Target, a universal stress protein from Archaea: MKILLGVGGSDHSRRALEETADRVRETGDELTVAIFRSEAVEAPLTDIEADVDEVLETHDVTAEVTRVSGHPGGELVTLADQEGYDRLVIGGGTRSPLGKIQLGSVAEFVVLNAETPVTLIR

Starting binder, a nanobody numbered sequentially along its chain: DVQLVESGGGLVQPGGSLRLSCAYSGSGFIIFRMDWYRQAPGKERELVAGIELGLLASADSTNYADSVKGRFTISRDSAKNTVYLQMNSLKPEDTAVYYCNAKTFGRYRFYDYWGQGTQVTVSS

Folding the sequences together gives this model.
Amino acid sequence: MKILLGVGGSDHSRRALEETADRVRETGDELTVAIFRSEAVEAPLTDIEADVDEVLETHDVTAEVTRVSGHPGGELVTLADQEGYDRLVIGGGTRSPLGKIQLGSVAEFVVLNAETPVTLIR
Amino acid sequence: DVQLVESGGGLVQPGGSLRLSCAYSGSGFIIFRMDWYRQAPGKERELVAGIELGLLASADSTNYADSVKGRFTISRDSAKNTVYLQMNSLKPEDTAVYYCNAKTFGRYRFYDYWGQGTQVTVSS
């Protein structure tokens, strides 16, 4: 499979990256990591990219890493749908104390707009 | 296409209140953000308040220009397809034409739609 993973620098993004990296190592799927900056995360893109590179190295995974600019949700949807990815993976979405799913703004946008199958890693 | 209709403008004394409404309609689109802008004579149009629409109203995210923080509140009623701007403690410098703006995404492009505007005048 050809997998696109969106990473925005949150703790949920790091968990999603680690889980996806382990899966790709086992399956041999093609992975692209798209790094974006959200208003909720203060870290610059260079720090997020360095964290991505560290995780990929630690898990012994080779992946293309690219930066997206502009609206993160729109750019992820465009990449996934227009570049022929089989799956778009994104971190986010937590259960509230009442058991309801709470999505971040990028995850909500992607779910509402993408034609590519979306996997949400919590 | 998205169609926007503003209402609720008028003449009000300093310290008074108004509530603007923006009814939105149309098909084949998803609105992810609604904004209120204003333009005073001889000035550029400026952002006043914005609301990024979540799946539920409780997940909405709002932002305000510094000049209106604490006085203006943006909100929505999804059942009525309407966004509101509650304007309290109005000042003469709030006098402007107020415009509703909707931001949509479709066909991998972002689009802006504008209403025709409603006049707000704050004067004795």

The site spans two helical stretches of the target, G74 to Q82 and S105 to N113, along with nearby loop and strand residues such as H71 and L103. It mixes greasy side chains (V77, F109, L112) with acidic ones (D81, E108). All mutations are in the binder, and the starting design is the first lead. Structures and binding outcomes here are model predictions, so experiments might show something different.

## Candidate 1: F105L/Y108E/F110L

In CDR3, F105 packs on target G74, V77, F109 and N113. Y108 lies against target V77, T78, D81 and Q82, hydrogen-bonding to D81, while F110 touches target H71, G74 and F109. Would F105L/Y108E/F110L be an upgrade?

Prediction: No, a downgrade. No reliable pose emerges. Removing three rings and placing an acid near target D81 could each hurt.

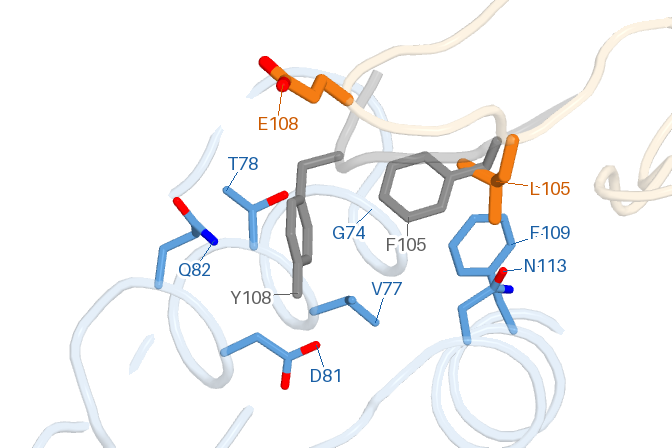
F105L/Y108E laid onto the lead's pose near target V77, D81 and F109, with old side chains gray, new ones orange and target residues blue. In every panel, a dashed line is a polar contact in that particular model; the description keeps to bonds found in a majority of the models.

## Candidate 2: I30T

I30, in CDR1, only grazes target L112 and N113. Does I30T compromise binding?

Prediction: No, it matches the current lead, which stays. T30 hydrogen-bonds to target N113, perhaps only replacing a bond to water.

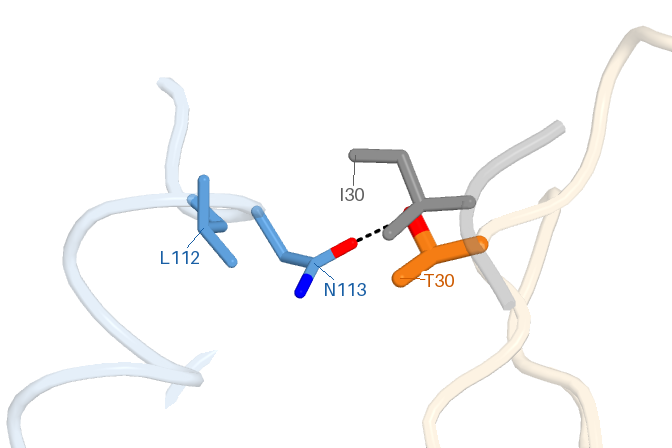
I30T beside target L112 and N113.

## Candidate 3: M34I/K103R

Neither M34 in CDR1 nor K103 in CDR3 touches the target consistently. With M34I/K103R, would the binder hold on more firmly?

Prediction: No, about as firmly, and the lead is unchanged. That suits conservative changes away from the interface, though the pose is uncertain.

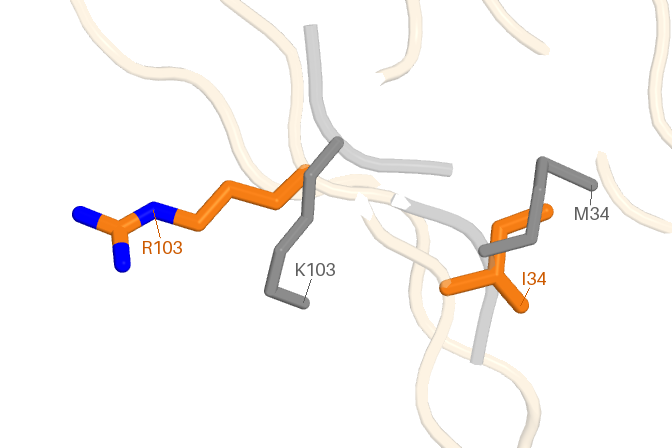
M34I/K103R, with no target residue close enough to draw.

## Candidate 4: I30T/G54R/A57L

I30 brushes target L112 and N113. In CDR2, G54 skims target E108 and A57 has no lasting contact. Up, down or flat: binding after I30T/G54R/A57L?

Prediction: Up, and this becomes the lead. R54 forms a salt bridge with target E108, packs on S105 and hydrogen-bonds to the L103 backbone. L57 packs on target L103, binder L56 engages target E108 and L112, and T30 bonds to target N113. Since I30T alone was neutral, the CDR2 pair probably drives the gain.

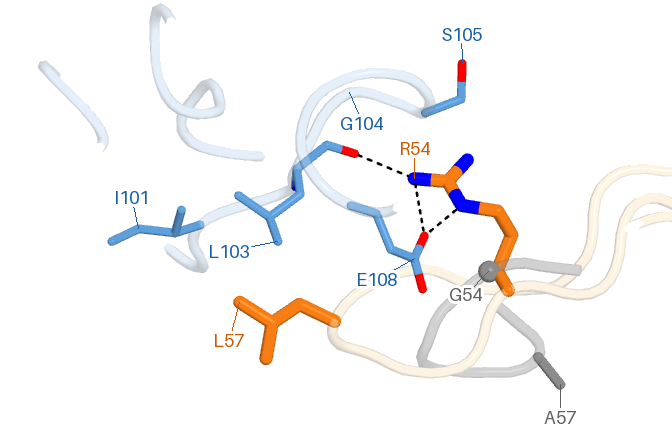
G54R/A57L near target L103, S105 and E108.

## Candidate 5: F110N

F110 now rests on target H71 and G74. Imagine a binder differing from the current lead only by F110N. How would its affinity compare?

Prediction: Much lower, with no dependable pose. Glycine leaves the target's backbone exposed for a flat ring to cover, which a small polar amide probably cannot do.

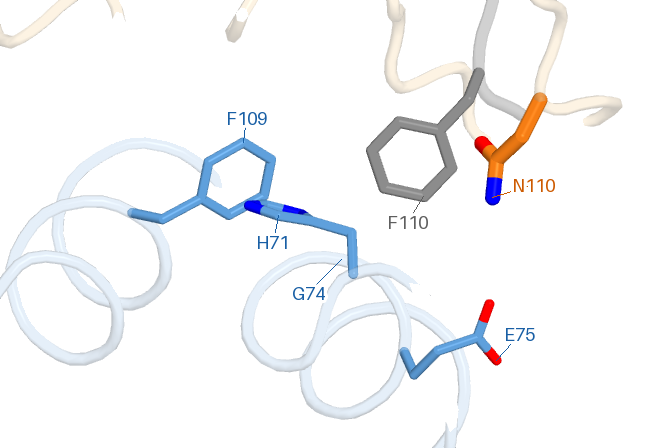
F110N near target H71, G74 and F109.

## Candidate 6: R54Y/F105S

R54 pairs with target E108, and F105 sits among target G74, V77, F109 and N113. Suppose R54Y/F105S is swapped in. Is that an upgrade?

Prediction: No, a large downgrade, and the pose is unresolved. Losing the charge pair, the hydrophobic ring or both could be responsible.

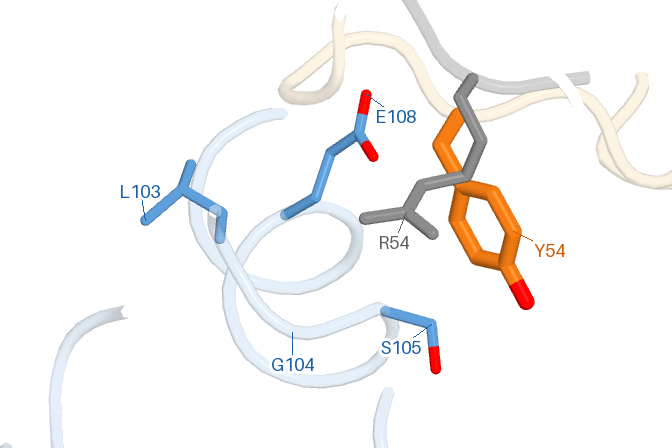
R54Y laid onto the lead's pose near target L103, S105 and E108.

## Candidate 7: T30I/L57H/Y108L

T30 bonds to target N113, L57 packs on target L103, and Y108 spans target V77, T78, D81 and Q82. Does T30I/L57H/Y108L compromise binding?

Prediction: No, it roughly matches the lead, which is retained. I30 loses contact, H57 meets target Q102, and L108 packs only on target D81. Y108's ring and hydrogen bond therefore seem dispensable here.

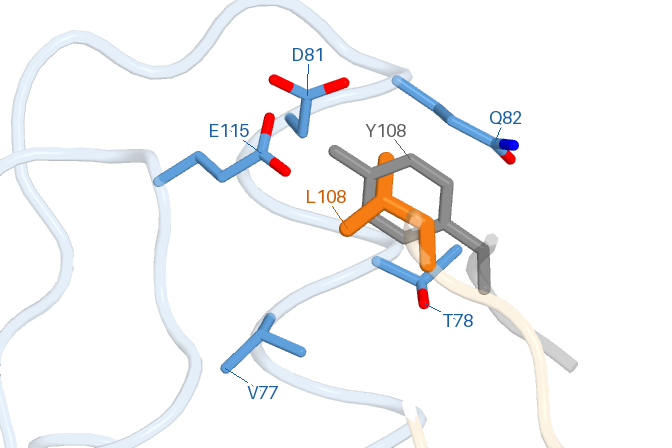
Y108L near target V77, T78, D81 and Q82.

## Candidate 8: L56F/F105L

L56 packs on target L103, E108, V111 and L112, while F105 covers the patch around target F109. Would L56F/F105L give a firmer hold?

Prediction: No, a far weaker one, without a trustworthy pose. Both positions stay hydrophobic, so shape may matter: F56 could crowd its niche, or L105 underfill its own.

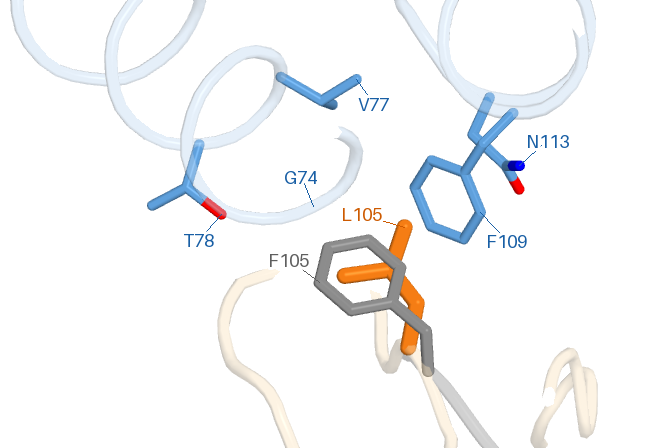
F105L near target G74, V77, F109 and N113.

## Candidate 9: F32T/R54K/L57Y

F32, in CDR1, packs on target H71 and F109. R54 bridges to target E108, and L57 touches target L103. Up, down or flat after F32T/R54K/L57Y?

Prediction: Sharply down, with no settled pose. Lysine keeps the positive charge, making the lost F32 ring a plausible cause, though nothing isolates it.

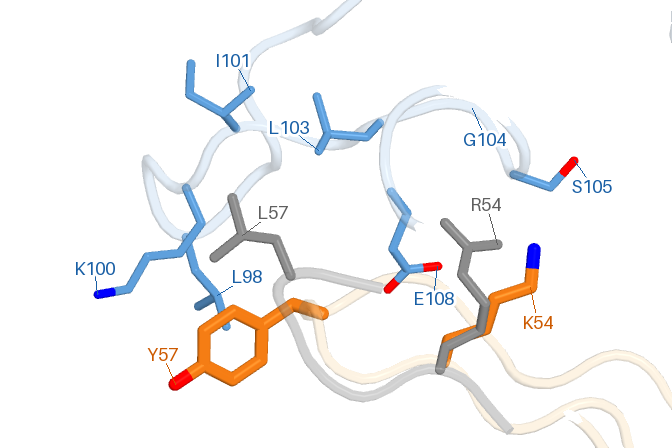
R54K/L57Y near target I101, L103 and E108.

## Candidate 10: F29Y/R54G

F29, in CDR1, makes no stable contact, whereas R54 engages target L103, S105 and E108. How would affinity compare if only F29Y/R54G were changed?

Prediction: Higher, making this the lead. Y29 stays off the target and the salt bridge disappears. However, the backbones of L57 and S58 now hydrogen-bond to target E108, and L55 packs on target F109. Glycine may let CDR2 grip the acid another way, although Y29 could contribute indirectly.

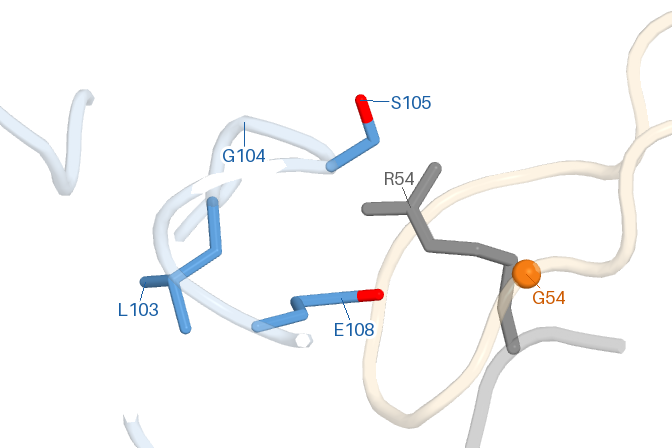
R54G beside target L103, S105 and E108.

## Candidate 11: L55F/L56N

L55 packs on target F109 and L112, and L56 on target E108 and L112. Both backbones bond to E108. Would swapping in L55F/L56N be an upgrade?

Prediction: No, a downgrade. The backbone bonds survive, but F55 trades target F109 for E108, and N56 loses the leucine's packing. Less hydrophobic burial is a likely reason.

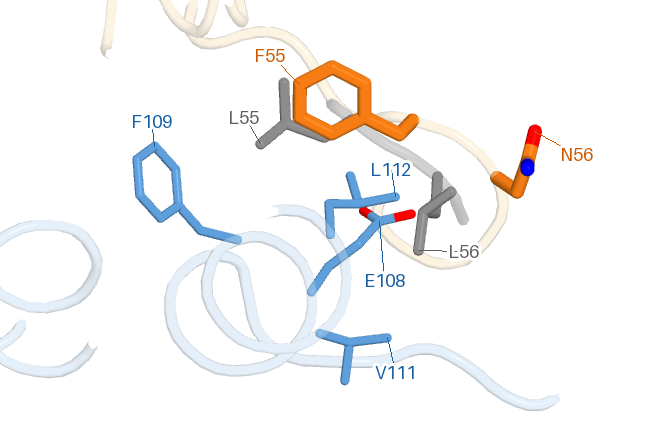
L55F/L56N near target E108, F109 and L112.

## Candidate 12: S58R/F105Y

S58 hydrogen-bonds to target E108 and the L103 backbone, and F105 occupies the patch by target V77 and F109. Does S58R/F105Y compromise binding?

Prediction: Yes, it does. R58 gains a salt bridge to target E108 but gives up serine's bonds. Y105 keeps its packing and bonds to target T78, while binder Y108 loses its V77 contact and D81 bond. The new polar contacts apparently fail to repay those disrupted.

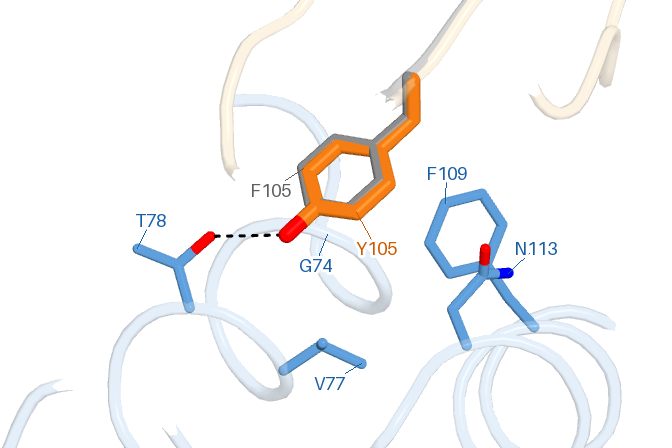
F105Y near target V77, T78 and F109.

## Candidate 13: G54R/L55Y

G54 hardly reaches target E108, and L55 lies on target F109 and L112. With G54R/L55Y, would the binder hold on more firmly?

Prediction: Yes, more firmly, and it takes the lead. R54 regains the salt bridge and bonds to the backbones of target L103 and G104. Y55 packs on target L112 and L56 reaches target V111, while L57 and S58 release E108. Since glycine fared well earlier, arginine's value may depend on its neighbours.

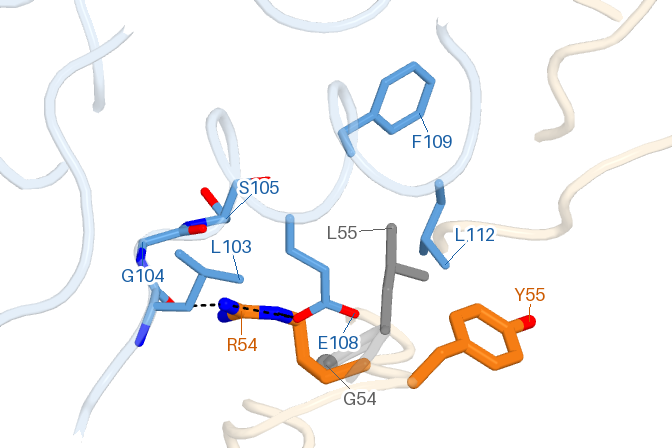
G54R/L55Y near target L103, G104, E108 and L112.

## Candidate 14: E52L/R54G/F105W

E52, in CDR2, grazes target S105. R54 holds target E108, and F105 fits between target G74, V77, F109 and N113. Up, down or flat after E52L/R54G/F105W?

Prediction: Far down, with no credible pose. Tryptophan may be too bulky, but either accompanying mutation could also be costly.

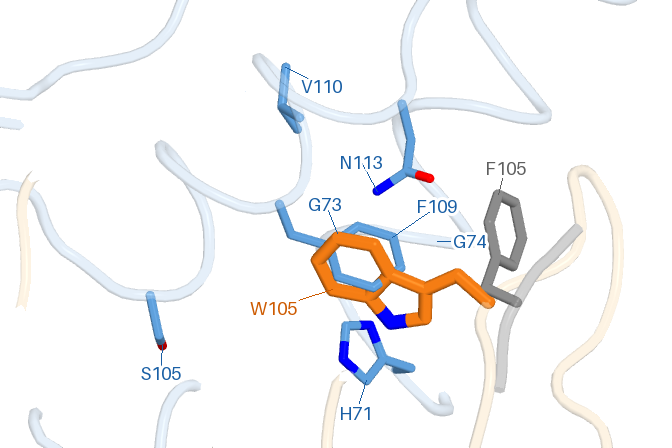
F105W laid onto the lead's pose near target G74, F109 and N113.

## Candidate 15: G106Y

G106, in CDR3, has no regular target contact. Imagine changing only G106Y. How would affinity compare?

Prediction: Higher, and this becomes the lead. The contacts do not explain it: Y106 stays off the target, and binder E52 now sits near like-charged target E39. Replacing glycine might stiffen the loop beside F105.

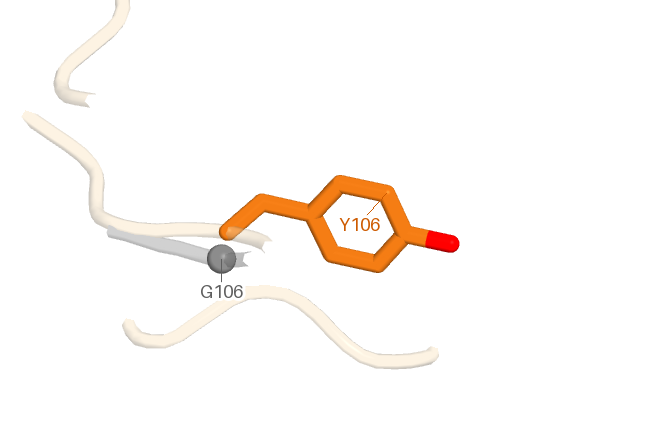
G106Y, with no target residue close enough to draw.

## Candidate 16: R54G/Y55F

R54 engages target L103, G104, S105 and E108, while Y55 packs on target L112. Is R54G/Y55F an upgrade?

Prediction: No, a large downgrade. F55 still touches target L112, and the L57 and S58 backbones bond to E108 again. But the salt bridge is gone, L56 stops packing on target E108 and L112, and L57 leaves target I101. That lost packing may be why this differs from candidate 10.

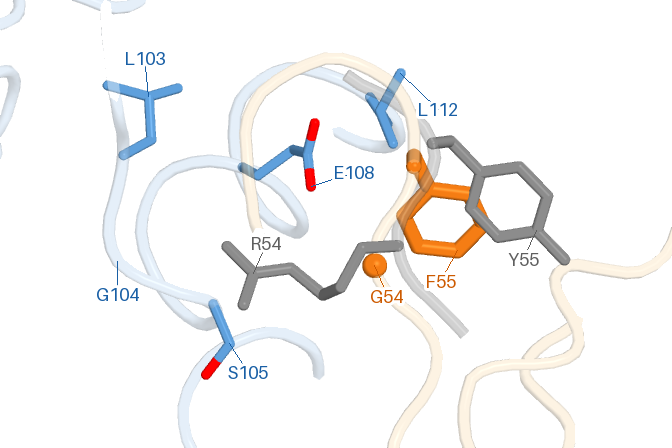
R54G/Y55F near target L103, E108 and L112.

## Candidate 17: R54Y/F110L

R54 bonds to target E108, L103 and G104, and F110 covers target H71 and G74. Does R54Y/F110L compromise binding?

Prediction: Yes, it compromises it. Y54 packs on target S105 and E108 without arginine's polar bonds, and L110 reaches only target H71. Either loss could outweigh a new bond from binder S58 to E108.

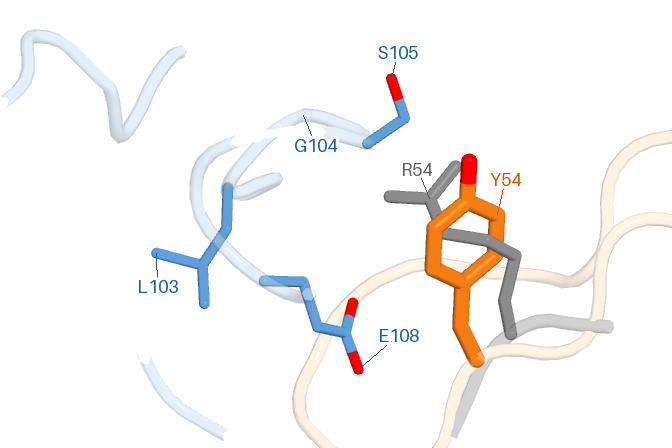
R54Y near target L103, G104, S105 and E108.

## What the predictions favor

The best design is candidate 15, carrying F29Y/I30T/G54R/L55Y/A57L/G106Y. It is predicted to bind far better than the start, with moderate confidence in its interface.

Final sequence: DVQLVESGGGLVQPGGSLRLSCAYSGSGYTIFRMDWYRQAPGKERELVAGIELRYLLSADSTNYADSVKGRFTISRDSAKNTVYLQMNSLKPEDTAVYYCNAKTFYRYRFYDYWGQGTQVTVSS

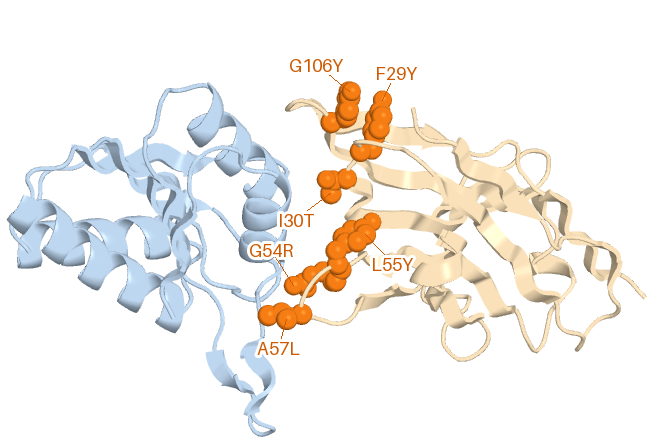
The final complex, with the target pale blue, the binder pale orange and side chains that differ from the start as orange spheres.

The predictions favor phenylalanines at binder positions 32, 105 and 110, covering the surface around target H71, G74, V77 and F109. The evidence is clearest for F110, the only one changed alone. Every candidate replacing F32 or F105 fared worse, but each carried other mutations. Position 108 appears more forgiving, accepting leucine in one combination.

In CDR2, they favor backbone hydrogen bonds to target E108, leucines at 56 and 57 against target V111, L112, I101 and L103, and a small serine at 58. R54 with Y55 is the best pairing found, though glycine at 54 served in another context. Tyrosine at 106 helps without touching the target, while T30's bond to target N113 looks optional.

Avoid a small polar residue at 110, and be wary of resizing 105, replacing L56, or adding a salt bridge at the expense of existing bonds.